The target is a helix-turn-helix protein from Oscillospiraceae.

Target sequence: MVKILLKKVRWEKNWTVTKVSVMSGVSHSMISDIENEKAVPTINVLCAIARGLQVPVTDLFIDTNGIQGSTKTNVDQI

Starting nanobody, numbered sequentially along the chain: QVQLQESGGGLVQAGGSLRLSCAASGSSISNLDAGWYRQAPGKQREFVAISWNGKTAYAGSVKGRFTISRDNAKNTVYLQMNSLEPEDTAVYYCNVRDGDTSYWGQGTQVTVSA

Predicted starting complex, target first:
């Protein structure tokens, strides 16, 4: 399950929705809808928001059921 | 216009608990984002917790120890702080947002002694 963390990250920075909109180029209404779970962002939209916030896009979501990546030391063991 | 009054701060020993209250007047805050920040001396104000639309989120440093809640009938937001540590010592500020407009309380001092 993927949870969007946009409102949390925006509050961590103490930014308004309008500031995120100006910095990211994503509309105010889209940002508000994403934060309130009224819209599911595309990857491109989420990346644009992350650039505006100056955070890695991976700060804006968490996948609690995600597939664990392998380390380089264990890659291709099979 | 929303006016906010924090209360419930004080001196407490490490491991103790406090409950902060943020009473709002002027307008209902039941449909507004509400949360808490804190500021220790010489440090920048940092996010603690938010409550919105039946959801909550917390700073990593307080998750599992602090709980934000609301009583809409009293137009009040609470922060229950358990397992307090000296590092939690700060002025705690309530913040309510109506769109882009931020309303802040005056702050309440929390001091956690070793």
């Amino acid at each position: 399950m993927v949870k969007i963390l946009l409102k949390k990250v925006r509050w961590e920075k103490n930014w308004t929705v309008t500031k995120v909109s100006v910095m990211s180029g994503v509309s105010h209404s889209m940002i508000s809808d994403i934060e309130n779970e009224k819209a599911v962002p595309t990857i491109n939209v989420l990346c644009a928001i992350a650039r505006g916030l100056q955070v890695p896009v991976t700060d804006l979501f968490i996948d609690t059921n995600g597939i664990q990546g392998s380390t380089k030391t264990n890659v291709d063991q099979i | 216009q929303v006016q906010l009054q924090e209360s419930g701060g004080g001196l407490v020993q490490a491991g103790g608990s406090l409950r902060l209250s943020c009473a709002a007047s002027g307008s209902s805050i039941s449909n507004l984002d509400a949360g808490w920040y804190r500021q220790a001396p010489g440090k920048q104000r940092e996010f603690v917790a938010i409550s919105w639309n039946g959801k909550t989120a917390y700073a990593g440093s307080v998750k599992g120890r602090f709980t934000i809640s609301r009583d809409n009938a009293k137009n009040t937001v609470y922060l229950q702080m358990n397992s307090l540590e000296p590092e939690d010592t700060a002025v705690y500020y309530c913040n309510v947002r109506d769109g882009d407009t931020s309303y802040w309380g005056q702050g309440t001092q929390v001091t956690v002694s070793a």

All structures and binding outcomes here are computed predictions, not measurements.

## Candidate 1

Two CDR2 mutations change tryptophan 52 to asparagine and lysine 55 to histidine. Trp52 rests against target Lys7, and Lys55 forms a salt bridge with target Glu37.

Predicted binding is much weaker than for the starting design, which remains the reference. No reliable placement emerges. Losing either the broad ring or the charge pair could be responsible.

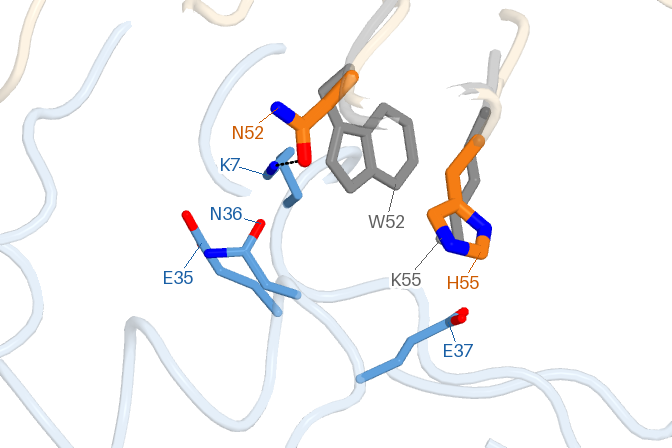
Tryptophan 52 to asparagine and lysine 55 to histidine near target Lys7 and Glu37, with old side chains gray, new ones orange and target residues blue. Here and below, any dashes link polar atoms that lie close in one sampled model; the text goes by what most predictions agree on, which may be fewer bonds.

## Candidate 2

Glycine 35 goes to lysine in CDR1, and asparagine 95 to glutamine in CDR3. Gly35 grazes target Trp11, while Asn95 sits against it.

Versus the reference, this candidate is probably by far the weaker binder. Its position is unresolved, perhaps because longer side chains crowd Trp11.

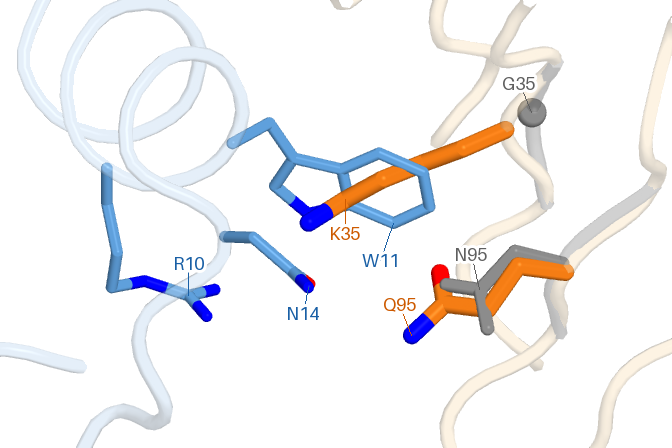
Glycine 35 to lysine and asparagine 95 to glutamine, overlaid on the reference pose near target Trp11.

## Candidate 3

The mutation is arginine 97 to lysine in CDR3. Arg97 contacts target Trp11 and hydrogen-bonds to Asn14 and the Trp15 backbone, but lies near the likewise positive Arg10.

The short version: likely better binding, and this becomes the reference. Lys97 keeps the Trp11 and Asn14 interactions and loses the Trp15 bond, but is no longer close to Arg10, which plausibly eases repulsion. Binder Tyr37 gains a hydrogen bond to target Asn14, and binder Trp52 one to the target's Glu35 backbone.

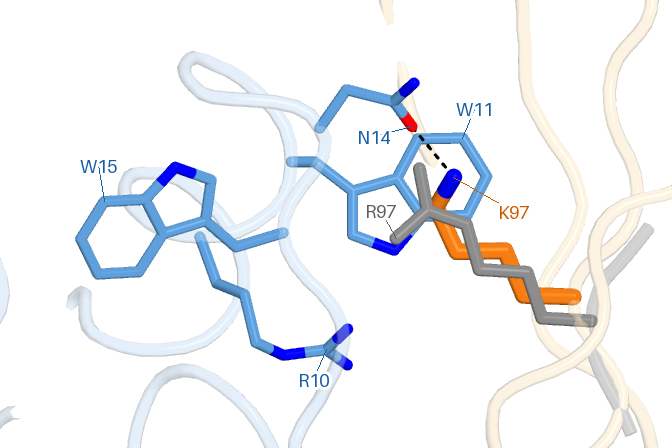
Arginine 97 to lysine beside target Arg10, Trp11, Asn14 and Trp15.

## Candidate 4

Lysine 55 goes to arginine and lysine 97 to tyrosine. Lys55 pairs with target Glu37, while Lys97 engages target Trp11 and Asn14.

The pair yields a binder predicted to grip far less firmly than the reference. No dependable complex appears. Arginine preserves the charge at 55, so a rigid ring at 97 is the more natural suspect, though neither is tested alone.

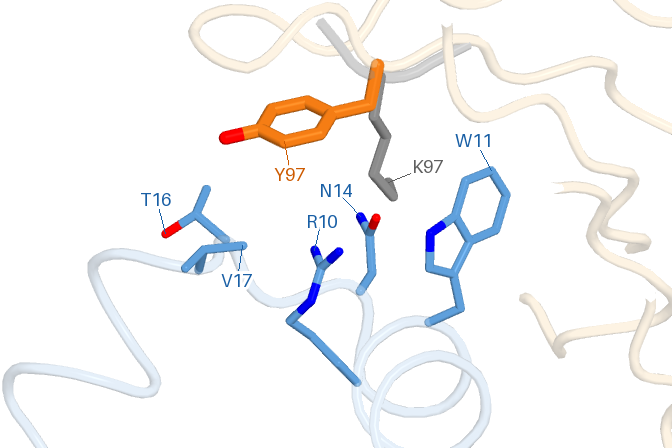
Lysine 97 to tyrosine, overlaid on the reference pose near target Arg10, Trp11 and Asn14.

## Candidate 5

Aspartate 100 goes to glutamate in CDR3. Asp100 lies against target Thr16 and hydrogen-bonds to the Val17 and Thr18 backbone and the Thr18 side chain.

From what the model says, this likely diminishes binding, so Asp100 stays. Glu100 bonds to target Thr16, Thr18 and His28, but loses the backbone bonds. The shorter acid seems better placed to reach them.

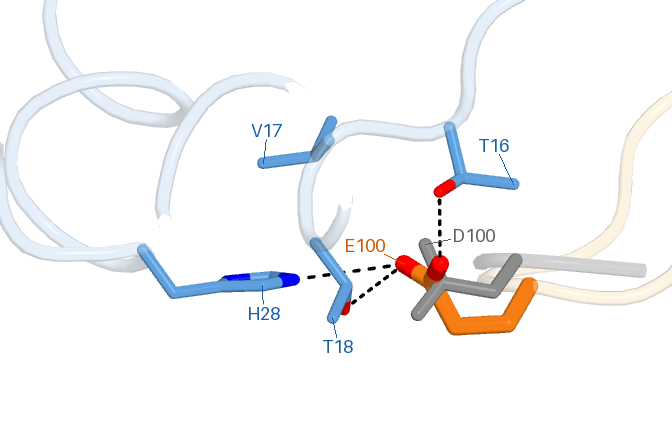
Aspartate 100 to glutamate beside target Thr16, Val17, Thr18 and His28.

## Candidate 6

In CDR1, alanine 34 goes to glycine and glycine 35 to alanine. Both original residues only brush target Trp11.

Binding after this swap is predicted to be much weaker, with no settled orientation. Even a methyl group at 35 may crowd Trp11, or glycine at 34 may loosen the backbone.

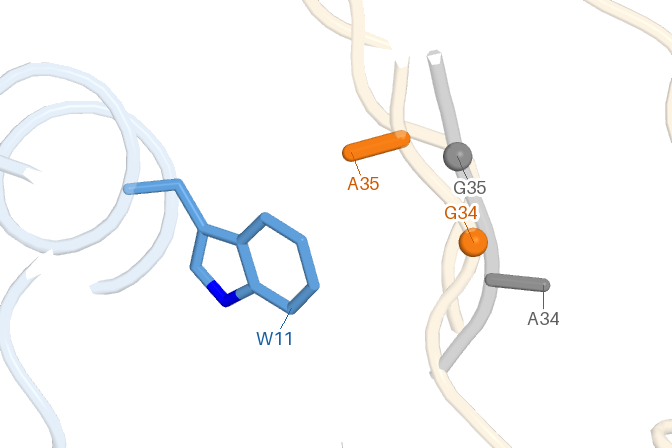
Alanine 34 to glycine and glycine 35 to alanine beside target Trp11.

## Candidate 7

Tryptophan 52 goes to phenylalanine, and CDR3 serine 102 to threonine. Trp52 contacts target Lys7 and bonds to the Glu35 backbone, while Ser102 skims target Asn14.

Against the reference, this is probably a much poorer binder, and its placement is uncertain. Phenylalanine lacks tryptophan's hydrogen-bonding ring NH, a possible cause, although Thr102 could contribute.

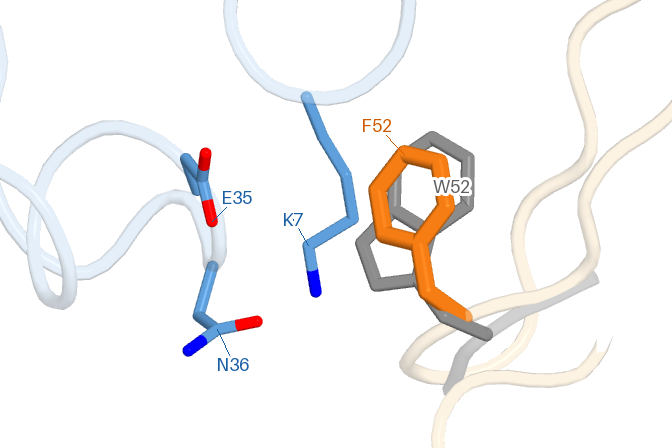
Tryptophan 52 to phenylalanine, overlaid on the reference pose near target Lys7, Glu35 and Asn36.

## Candidate 8

Glycine 35 and lysine 55 each go to arginine. Gly35 lies at the edge of target Trp11, and Lys55 pairs with target Glu37.

In short: likely far worse binding. The model cannot place this candidate with confidence. Crowding at 35 would fit, but Arg55 also appears in candidate 4 and cannot be cleared.

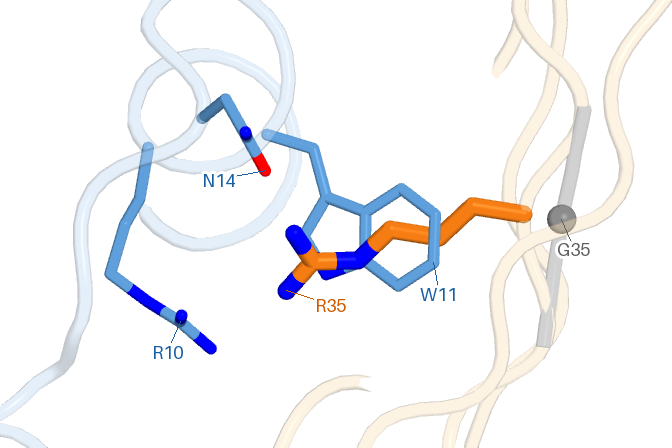
Glycine 35 to arginine, overlaid on the reference pose near target Arg10, Trp11 and Asn14.

## Candidate 9

Aspartate 33 goes to serine in CDR1. Asp33 touches target Lys7 and Trp11 and forms salt bridges with Lys7 and Arg10.

The resulting binder is expected to hold the target far less firmly. Ser33 still touches Trp11 and hydrogen-bonds to Lys7, but the salt bridges vanish. This positive patch appears to need a negative partner.

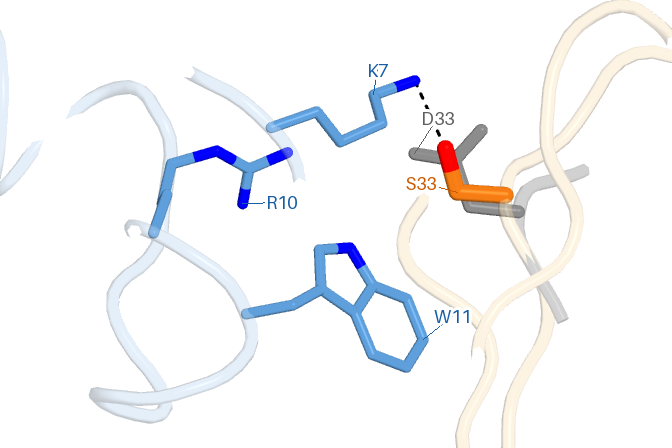
Aspartate 33 to serine beside target Lys7, Arg10 and Trp11.

## Candidate 10

Isoleucine 50 goes to valine in CDR2, together with aspartate 100 to glutamate. Ile50 contacts target Lys7 and Trp11, and Asp100 bonds to target Val17 and Thr18.

The model says the pair likely enhances binding, and both mutations enter the reference. Val50 keeps only the Trp11 contact, while Glu100 lightly meets target Thr16, Thr18 and His28. Binder Gly99 gains a backbone bond with target Val17, and Lys97 settles against target Asn14, although binder Asp33 now approaches the negative target Glu35.

Glu100 alone is unfavorable in candidate 5, so the gain probably comes from Val50 or the combination. A smaller side chain may let the binder seat differently.

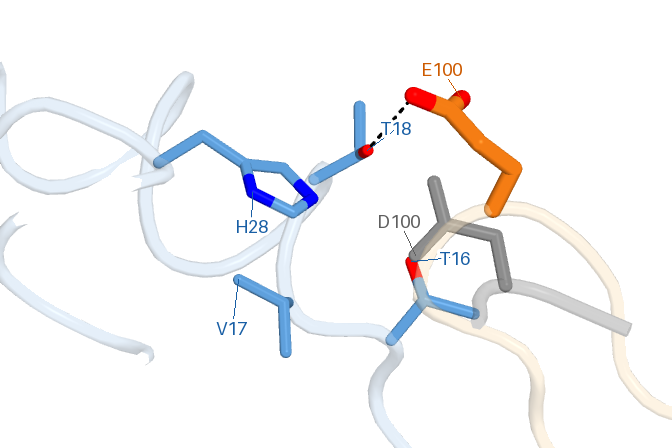
Aspartate 100 to glutamate beside target Thr16, Val17, Thr18 and His28.

## Candidate 11

Aspartate 33 goes to lysine, and CDR3 glycine 99 to phenylalanine. Asp33 pairs with target Lys7 and Arg10, while the Gly99 backbone bonds to target Val17 and Thr18.

Predicted binding is much weaker, and no trustworthy arrangement emerges. Repulsion between Lys33 and the positive patch would agree with candidate 9, leaving the effect of Phe99 unknown.

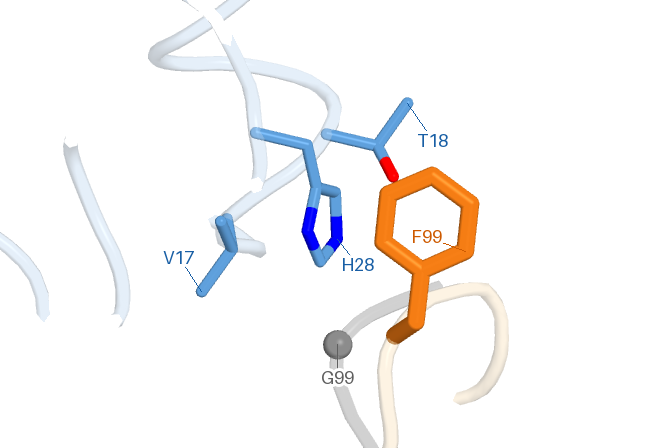
Glycine 99 to phenylalanine, overlaid on the reference pose near target Val17, Thr18 and His28.

## Candidate 12

Glycine 99 goes to threonine. Gly99 meets target Val17 and Thr18 through backbone hydrogen bonds.

Versus the reference, this is probably the stronger binder, and it takes over that role. Thr99 keeps the same bonds, and binder Asn53 gains contact with target Asn36. The local contacts do not explain the gain, though threonine may stiffen the loop in a useful shape.

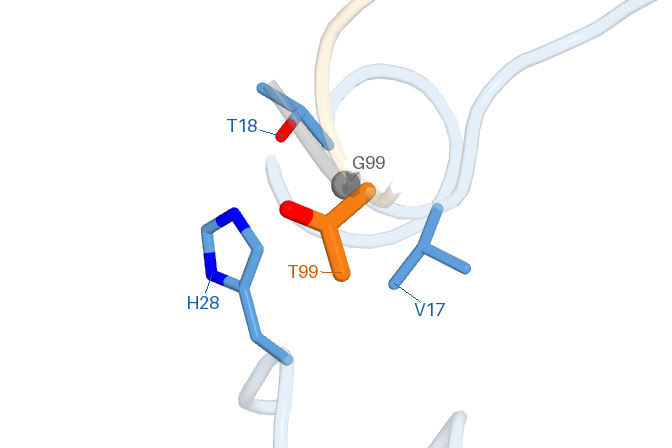
Glycine 99 to threonine beside target Val17, Thr18 and His28.

## Candidate 13

CDR2 alanine 59 and CDR3 asparagine 95 each go to arginine. Ala59 makes no lasting target contact, while Asn95 adjoins target Trp11.

The short version: likely much worse binding. The complex is poorly defined. A long, charged side chain at 95 may not fit beside Trp11, though Arg59 could also matter.

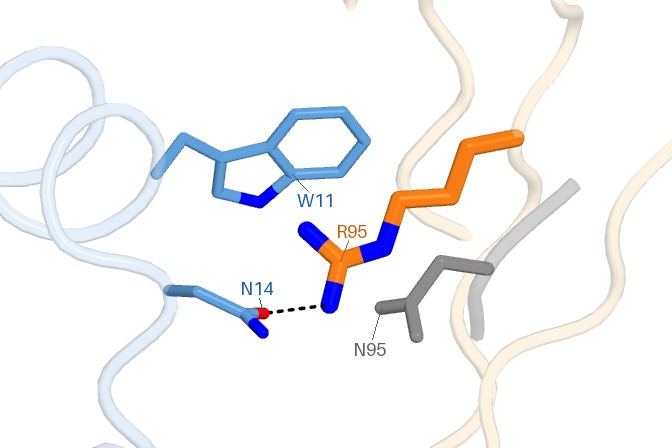
Asparagine 95 to arginine beside target Trp11 and Asn14.

## Candidate 14

Asparagines 53 and 95 each go to tyrosine. Asn53, in CDR2, touches target Asn36, and Asn95 touches target Trp11.

This yields a binder predicted to grip far less firmly than the reference. It docks differently: Tyr53 lies against the target's Ser29 and Asp33, hydrogen-bonding to the latter, while Tyr95 has no consistent partner. One or both rings may be too large for the original arrangement.

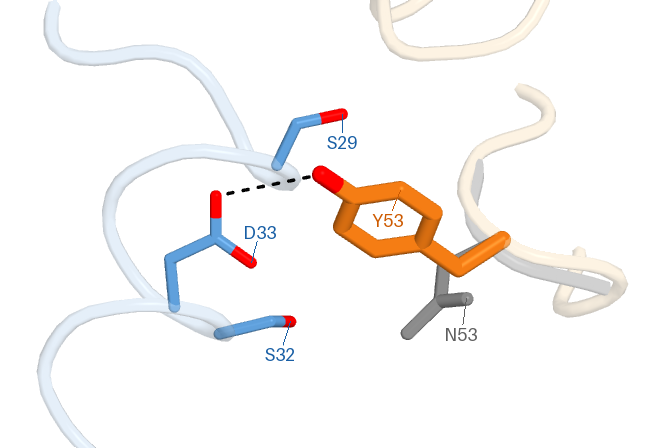
Asparagine 53 to tyrosine near target Ser29, Ser32 and Asp33, with the old binder overlaid on the new pose.

## Candidate 15

In CDR3, lysine 97 goes to phenylalanine and threonine 101 to arginine. Lys97 contacts target Trp11 and bonds to Asn14, while Thr101 grazes target Thr16.

By the model's account, these mutations likely diminish binding greatly. No clear docking results. Phenylalanine cannot supply the Asn14 bond, and the outcome echoes that with Tyr97, but both rings arrive with a second mutation.

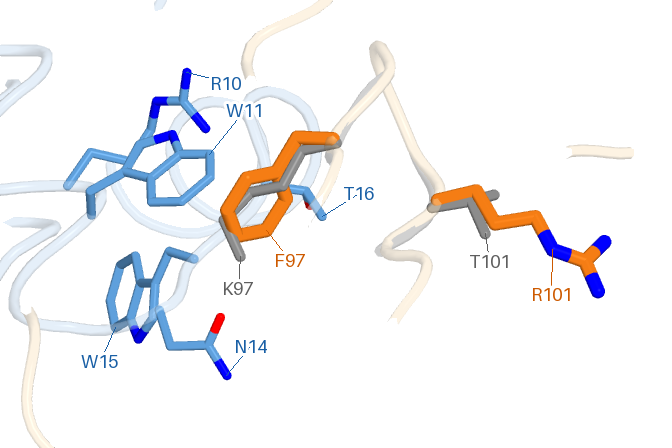
Lysine 97 to phenylalanine and threonine 101 to arginine, overlaid on the reference pose near target Trp11, Asn14 and Thr16.

## Candidate 16

Glycine 35 goes to asparagine. Gly35 makes only glancing contact with target Trp11.

Binding after this mutation is predicted to be much weaker, with no reliable placement. This isolates position 35 and agrees with the lysine, alanine and arginine candidates: glycine probably leaves room that Trp11 needs.

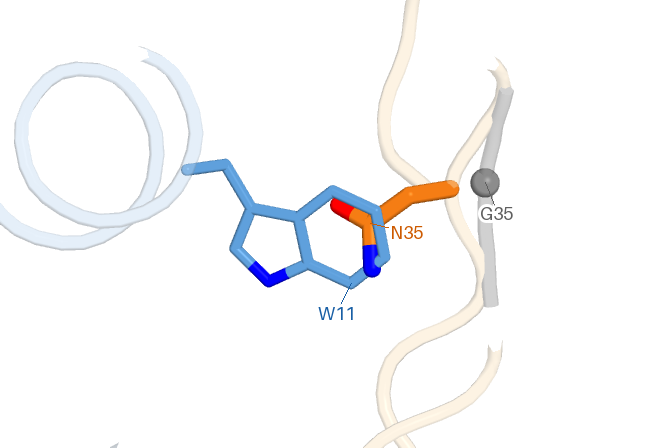
Glycine 35 to asparagine, overlaid on the reference pose beside target Trp11.

## The final design and what the target wants

Candidate 12 is the best overall, carrying isoleucine 50 to valine, arginine 97 to lysine, glycine 99 to threonine and aspartate 100 to glutamate. It is predicted to bind far better than the start, with a confidently modelled interface.

Final sequence: QVQLQESGGGLVQAGGSLRLSCAASGSSISNLDAGWYRQAPGKQREFVAVSWNGKTAYAGSVKGRFTISRDNAKNTVYLQMNSLEPEDTAVYYCNVKDTETSYWGQGTQVTVSA

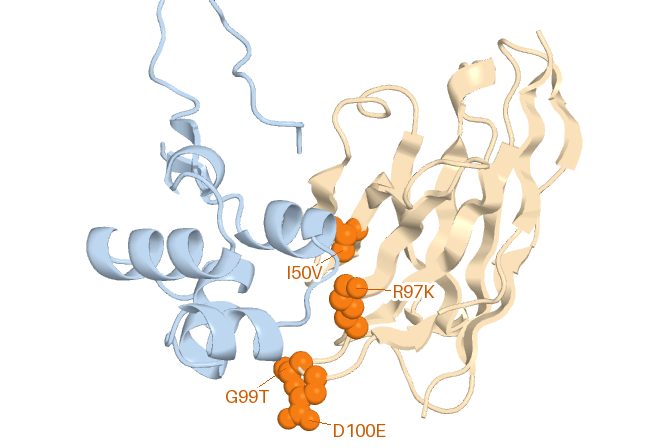
The final complex, with the target pale blue, the binder pale orange and side chains differing from the start as orange spheres.

The predictions favor a close-fitting pocket for target Trp11, lined by binder Asp33, aromatic Tyr37 and Phe47, compact Val50 and Asn95, and Lys97, with glycine at 35 leaving space. Position 33 needs an acid facing target Lys7 and Arg10. At 97, lysine is preferred to arginine, bonding to target Asn14 while staying clear of Arg10.

Around this core, threonine is favored over glycine at 99, where the backbone bonds to target Val17 and Thr18. Glutamate at 100 is supported only alongside Val50. Binder Trp52, against target Lys7 and the Glu35 backbone, and Lys55, against target Glu37, look worth keeping, though neither is tested alone.

The predictions argue against adding a side chain at 35 or removing the negative charge at 33 and, less certainly, against larger residues at 95 or aromatic rings at 97.